The binder covered a mostly helical surface of a helix-turn-helix domain-containing protein from Actinomycetes, where small side chains, a leucine and a tyrosine lay among arginines and aspartates.

Target sequence: MTDRLYSVEQVADLLGLHVRTVRSYVRDGKLPAARIGKQYRIAHDELEAFTGLPIPAPQPAEPADRHADVSCIVEIDGVDRGTADRITTLLTASAATRGHGDRPMRVETGYDPARSRLKVILLGGLADTARLLDYMDGVLAS

Starting minibinder, 90 residues: NNFGLKLSKKQKRIIRRLADRLDFLLEAVRKKKRGIEDEDEEGLSKKEALKAAKKFDNKILDEIPPSDIRLKQITRDLFSAFKVMVKKIQ

Co-folded model of the target and the binder:
Amino acid sequence: MTDRLYSVEQVADLLGLHVRTVRSYVRDGKLPAARIGKQYRIAHDELEAFTGLPIPAPQPAEPADRHADVSCIVEIDGVDRGTADRITTLLTASAATRGHGDRPMRVETGYDPARSRLKVILLGGLADTARLLDYMDGVLAS
Amino acid sequence: NNFGLKLSKKQKRIIRRLADRLDFLLEAVRKKKRGIEDEDEEGLSKKEALKAAKKFDNKILDEIPPSDIRLKQITRDLFSAFKVMVKKIQ
């Protein structure tokens, strides 16, 4: 169960609707909302009832008795600076949005232009690390 | 980590929204491939997932200032990686 509250803009993004459309639903009483200050807030339960579908939210993790921590090093040869910058930027940005709570996702990169070699160090949970490896593979694939 | 990349709060939110949606779509395809009979209607075909992802990617791109080349590149690379990951699901 989640107590998350959503703004009208967040609901529009989640449902793929214009903000104006969501505002009309709230105004017309089709989407129940609480007014907090000058803004409307929509409870997670109400959003799920409105769509008839589960809404991705902070999800209950698997039971806390099982998880894995990953420490890995990836070294990539034959990478020009442009591609190395794309990988570094993507992984660093992605890590900044992942691994909150007790499982941070950390990325360190080092590029050696003399050898055209990129070194990537990934520290994090299993799912986050696997995803970042896939991202790296995706950039490297043409 | 701080390898010289600074992202505003708005930029991080955009990246997170796209990545979260793509992760959801990827897992929906994996669920359909692994055991659709164990779950009612949570899976998606590859075609459905790619179509939904493209629609959302276009929505995200419309929110990015034309001058923010770096954020555009990040979203482009996220979407390209998603396509590669979906193609690999068996």
């Amino acid at each position: 169960m989640t107590d998350r509250l959503y703004s009208v803009e967040q609901v529009a993004d989640l449902l793929g609707l214009h903000v104006r459309t969501v505002r009309s639903y709230v105004r017309d009483g089709k989407l129940p909302a609480a007014r907090i200050g000058k803004q409307y807030r929509i409870a997670h339960d109400e959003l799920e009832a409105f769509t008839g579908l589960p809404i991705p939210a902070p999800q209950p993790a698997e039971p806390a008795d099982r998880h894995a921590d990953v420490s890995c090093i990836v070294e990539i040869d034959g990478v020009d600076r442009g591609t190395a910058d794309r990988i570094t930027t993507l992984l660093t940005a992605s890590a900044a949005t992942r691994g909150h709570g007790d499982r941070p996702m950390r990325v360190e990169t080092g590029y050696d232009p003399a050898r055209s070699r990129l070194k990537v160090i990934l520290l994090g949970g299993l799912a986050d690390t696997a995803r970042l490896l896939d991202y790296m593979d995706g950039v490297l694939a043409s | 980590n701080n390898f010289g990349l600074k992202l505003s709060k708005k930029q991080k939110r955009i990246i997170r929204r796209l990545a979260d949606r793509l992760d959801f779509l990827l897992e929906a395809v994996r669920k359909k491939k692994r055991g659709i009979e164990d779950e009612d209607e949570e899976g998606l075909s590859k075609k459905e997932a790619l179509k939904a992802a493209k629609k959302f990617d276009n929505k995200i791109l419309d929110e990015i200032p034309p001058s923010d080349i770096r954020l555009k590149q990040i979203t482009r690379d996220l979407f390209s990686a998603f396509k590669v990951m979906v193609k690999k699901i068996q």

Binder helix 3 ran across target T89, L90, A93 and Y135, with salt bridges to R86 and D137. Helix 1 reached target T97, R98 and R131, and the N-terminal loop lay over T89, T92 and A93. All structures and outcomes here were computed, and none came from an experiment.

## Round 1: A81→H

Introducing A81→H greatly decreased predicted affinity. In helix 3, alanine had rested against target Y135. Histidine kept that contact and hydrogen-bonded to the target D134 backbone, but the binder shifted, separating its V84 from target G138 and its M85 from Y135. The ring was probably too bulky here.

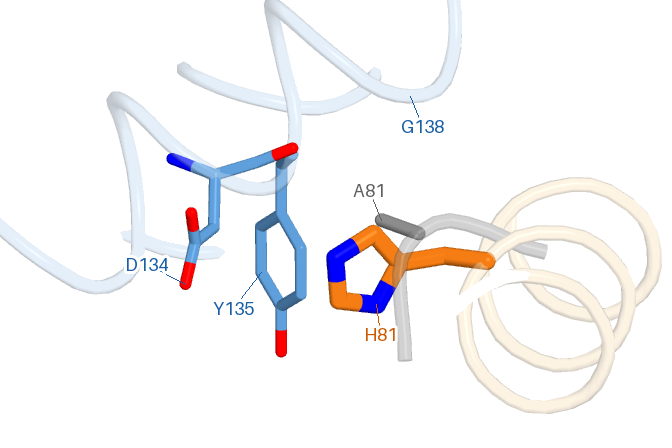
A81→H, with the old side chain gray, the new one orange, and target D134, Y135 and G138 blue. These views use one predicted model apiece and draw its polar contacts as dashes; the text follows the consensus of the predictions, so the two can differ.

## Round 2: A81→V + M85→Q

The model indicated that A81→V + M85→Q strengthened the interface, making this the running best. Valine reached beyond target Y135 to G138 and V139, plausibly filling space that alanine had left. One turn along, glutamine exchanged methionine's packing against target R131 and Y135 for a hydrogen bond to D134. The gain could not be divided between the two replacements.

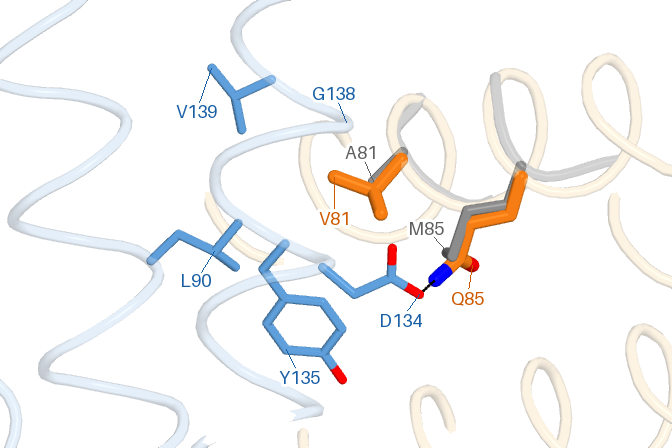
A81→V + M85→Q near target D134, Y135, G138 and V139, with the old binder overlaid on the new pose.

## Round 3: R16→K + V81→M

With R16→K + V81→M in place, the binder was predicted to fall far below the running best. Binder R16, in helix 1, had hydrogen-bonded to the target T97 backbone. The variant could not be placed reliably, leaving its contacts unknown. Methionine may have crowded valine's site, although the lysine could also have been responsible.

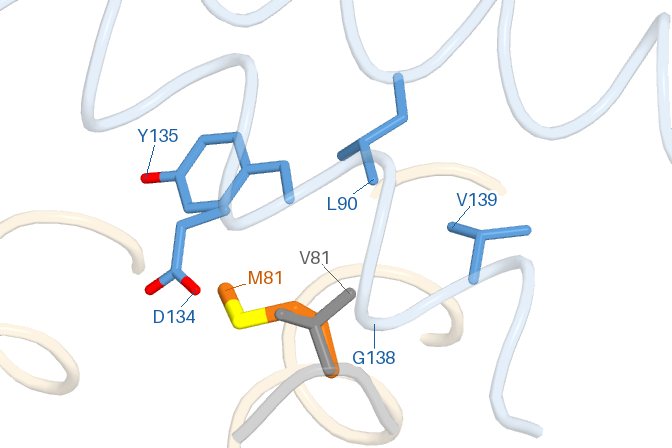
V81→M among target L90, D134, Y135, G138 and V139.

## Round 4: I74→Q + L78→I

Owing to I74→Q + L78→I, the modelled complex weakened sharply. In helix 3, I74 had covered target T89 and A93, and L78 had met L90 and Y135. No dependable arrangement emerged for the variant. Added polarity, altered branching or both may have disrupted this nonpolar packing.

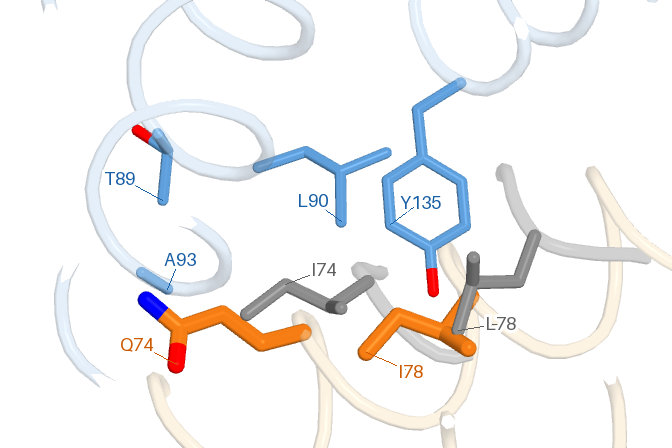
I74→Q + L78→I beside target T89, L90, A93 and Y135.

## Round 5: K88→R

Introducing K88→R left predicted affinity about the same, and lysine was retained. Both residues formed a salt bridge from the end of helix 3 to target D137, suggesting that either positive side chain could serve.

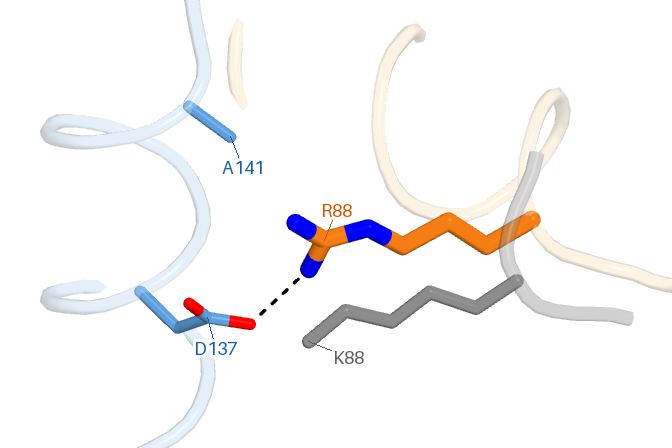
K88→R beside target D137 and A141.

## Round 6: D77→T

According to the model, D77→T left the interface about as strong as before. This helix 3 position gave up its salt bridge to target R86 and packed against L90 instead, which may have compensated. Aspartate stayed in the running best.

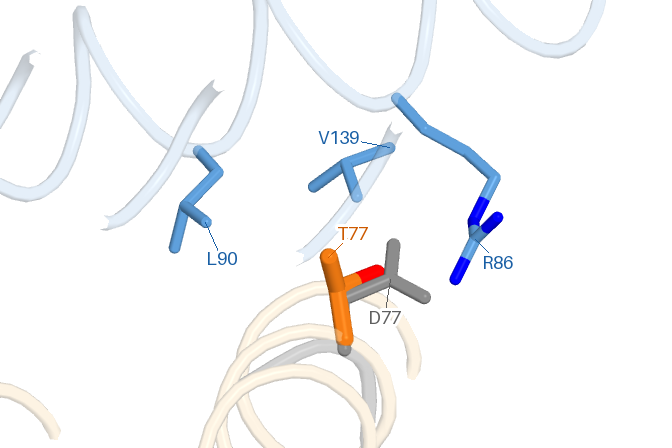
D77→T near target R86, L90 and V139, with the old binder overlaid on the new pose.

## Round 7: D23→Y

With D23→Y in place, the binder was predicted to underperform the running best. Tyrosine, in helix 1, lay against target R131 but could not reproduce aspartate's salt bridge. Binder D20 paired with that arginine instead, apparently too little to offset the losses, which included the hydrogen bond from binder Q85 to target D134.

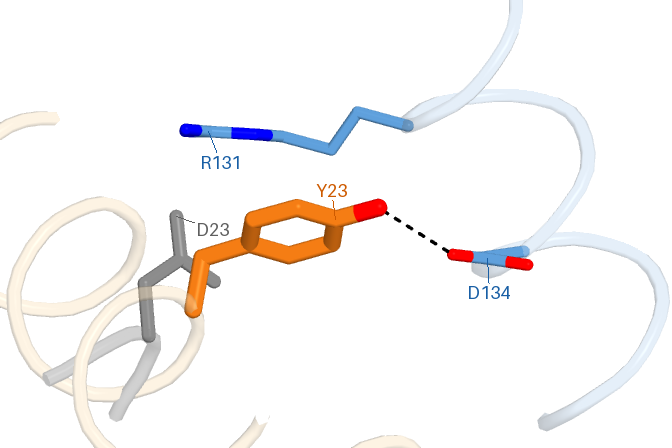
D23→Y beside target R131 and D134.

## Round 8: F3→Y

After F3→Y, the modelled complex held about as well as before, and the replacement was not kept. In the N-terminal loop, phenylalanine had only grazed target T109, whereas tyrosine settled against T88 without evident benefit.

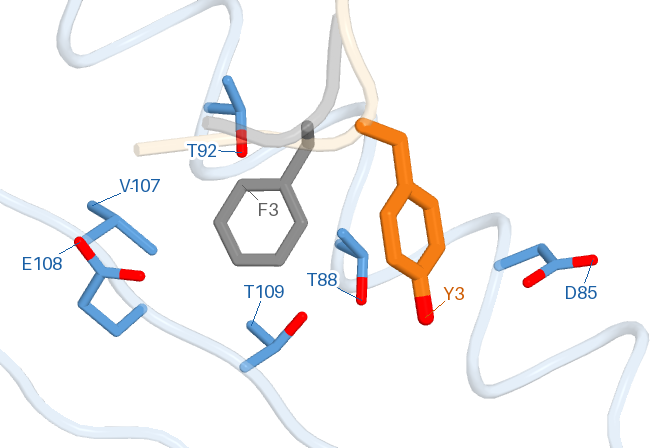
F3→Y near target T88, T92 and T109.

## Round 9: A19→E

Introducing A19→E increased predicted affinity and gave a new running best. Alanine, in helix 1, had scarcely reached target Y135. Glutamate hydrogen-bonded to target S94 and Y135 and formed a salt bridge with R98. Its length and charge likely suited a site where two hydroxyls and an arginine could surround one carboxylate.

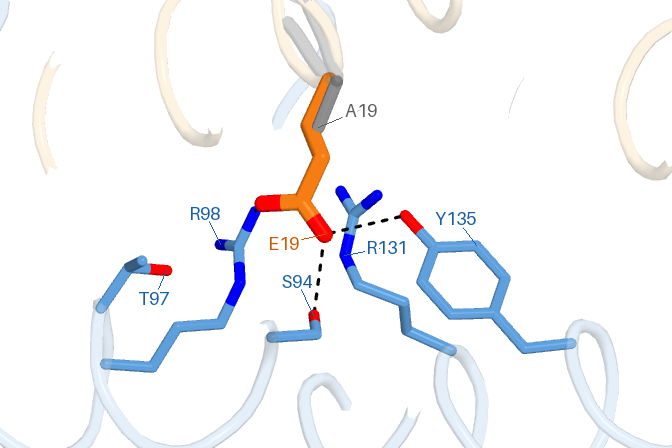
A19→E near target S94, R98 and Y135, with the old binder overlaid on the new pose.

## Round 10: D20→V + V84→L

The model indicated that D20→V + V84→L weakened the interface. Position 20, in helix 1, made no lasting target contact with either residue. In helix 3, leucine kept valine's contacts with target G138 and A141 but lost S142, and binder R16 lost its hydrogen bond to target T97. The larger leucine may have displaced the binder, though neither replacement was tested alone.

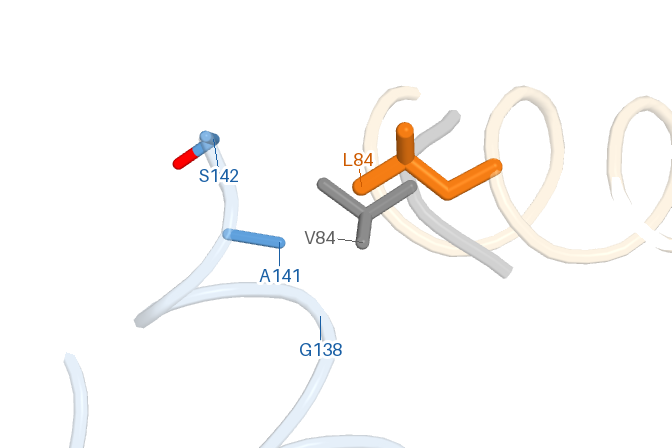
V84→L beside target G138, A141 and S142.

## Round 11: L5→V + L7→V

With L5→V + L7→V in place, the binder was predicted to match the running best, which kept its leucines. Loop position 5 lost target T89 and A93 but held T92, while position 7 added A96 to its contact with A93. Losses and gains may have cancelled.

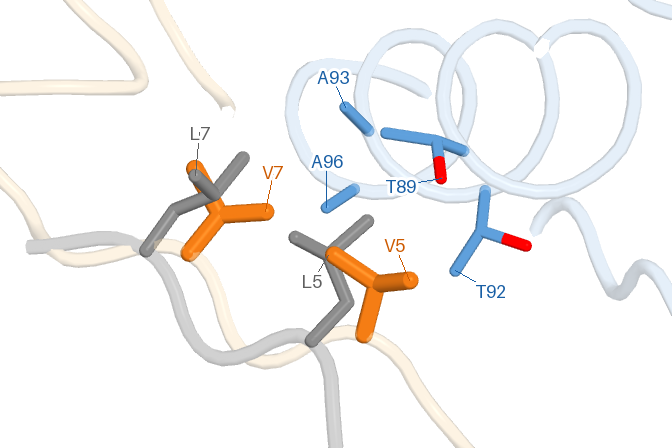
L5→V + L7→V over target T89, T92, A93 and A96.

## Round 12: R21→E + F24→Y

Following R21→E + F24→Y, the computed strength of the complex was essentially unchanged, and neither was carried forward. These helix 1 positions had lacked consistent target contacts. Glutamate now brushed target R27 and Y40, and tyrosine R35, seemingly too lightly to matter.

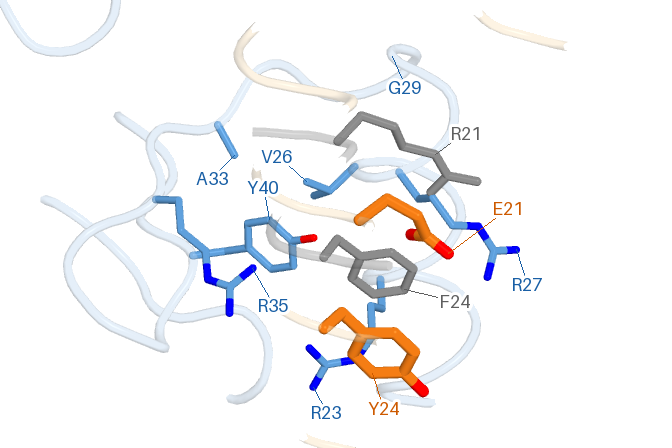
R21→E + F24→Y near target R27, R35 and Y40.

## Round 13: V81→S

Introducing V81→S decreased predicted affinity. Serine still touched target Y135 and hydrogen-bonded to the D134 backbone, but it lost G138, and binder Q85 lost its own bond to D134. A small polar group appeared to be a poor substitute for valine's nonpolar packing.

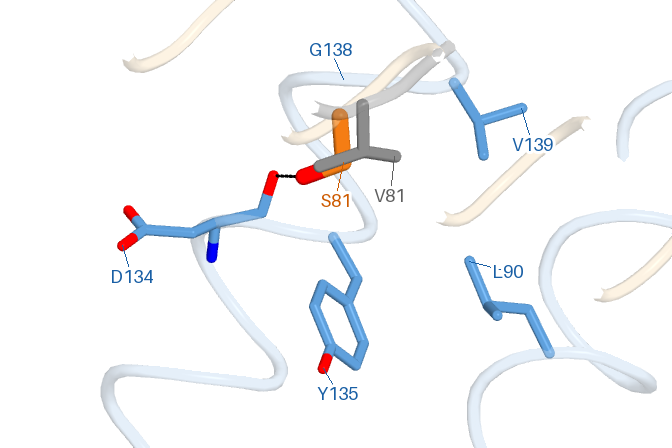
V81→S among target D134, Y135 and G138.

## Round 14: N2→I

In the model, N2→I left interface strength about level, and asparagine was retained. It had leaned on target T92 from the loop, whereas isoleucine found no stable partner, suggesting that this contact contributed little.

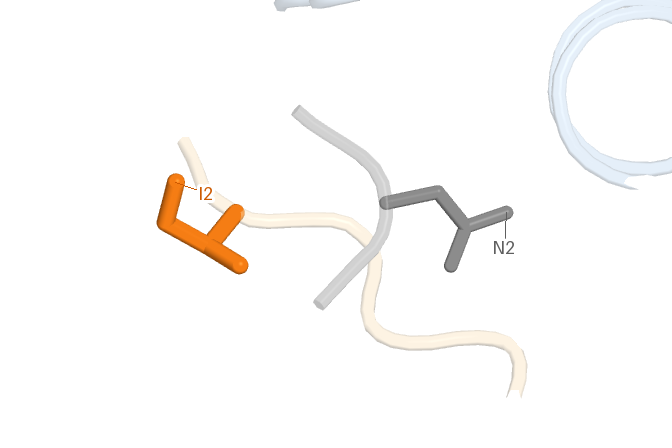
N2→I, with the old binder overlaid on the new pose and no target residue near enough to draw.

## Round 15: V81→Y

With V81→Y in place, the binder was predicted to bind less well than the running best. Tyrosine met target D134 and Y135 but not G138. The binder shifted, its V84 leaving target A141 and its Q85 losing the hydrogen bond to D134. As with histidine, a ring probably pushed neighboring residues out of place.

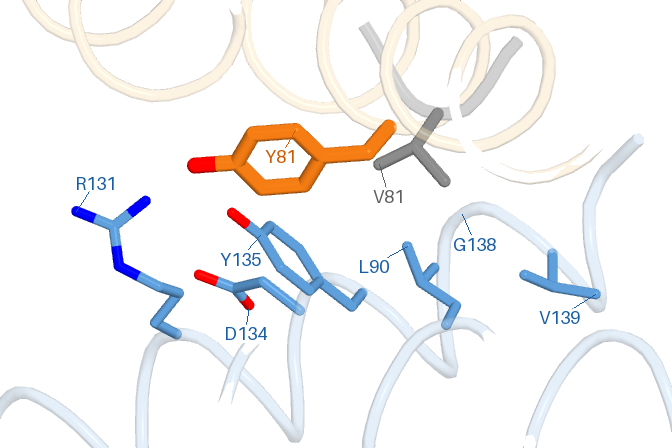
V81→Y among target D134, Y135 and G138.

## Round 16: N1→Q

After N1→Q, the modelled complex remained about as strong, and the replacement was not adopted. The terminal asparagine had shared a backbone hydrogen bond with target T109, while glutamine made no persistent contact. That bond had also vanished without evident cost in rounds 11, 12 and 14, so it seemed dispensable.

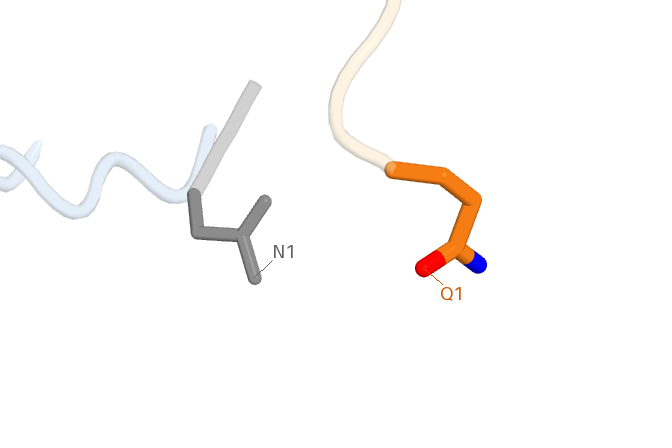
N1→Q, with the old binder overlaid on the new pose and no target residue near enough to draw.

## The resulting design

The best design, from round 9, carried A19→E + A81→V + M85→Q. Its interface was modelled with confidence and predicted to be far better than the starting one.

Final sequence: NNFGLKLSKKQKRIIRRLEDRLDFLLEAVRKKKRGIEDEDEEGLSKKEALKAAKKFDNKILDEIPPSDIRLKQITRDLFSVFKVQVKKIQ

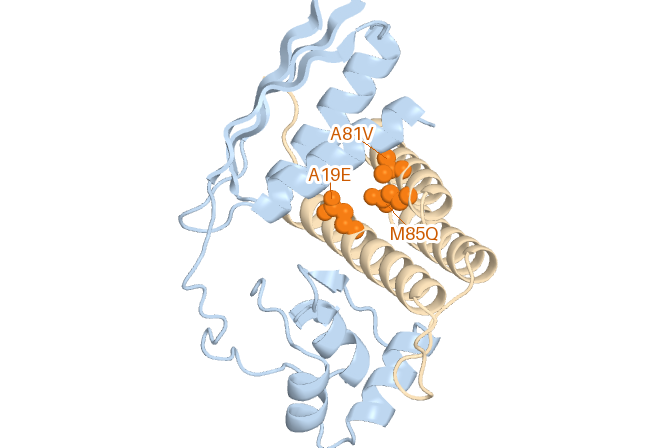
The final complex, with the target pale blue, the binder pale orange and the replaced side chains as orange spheres.

The predictions favored a nonpolar face on binder helix 3, with I74 and L78 covering target T89, L90, A93 and Y135. Binder position 81 did best with compact, nonpolar valine against target Y135 and G138, while rings and serine fared worse. Valine also appeared to suit position 84, although evidence there and at 74 and 78 came only from paired replacements.

Around that face, the predictions favored complementary polar groups: binder E19 for target S94, R98 and Y135, and binder D23 for target R131. Binder Q85 supplied a hydrogen bond to target D134, and either lysine or arginine at binder position 88 paired with target D137. The N-terminal loop and binder positions 21, 24 and 77 tolerated the replacements tried. The changes to avoid, by these predictions, were crowding helix 3, making its nonpolar face polar, and removing the acidic side chains that faced target R98 and R131.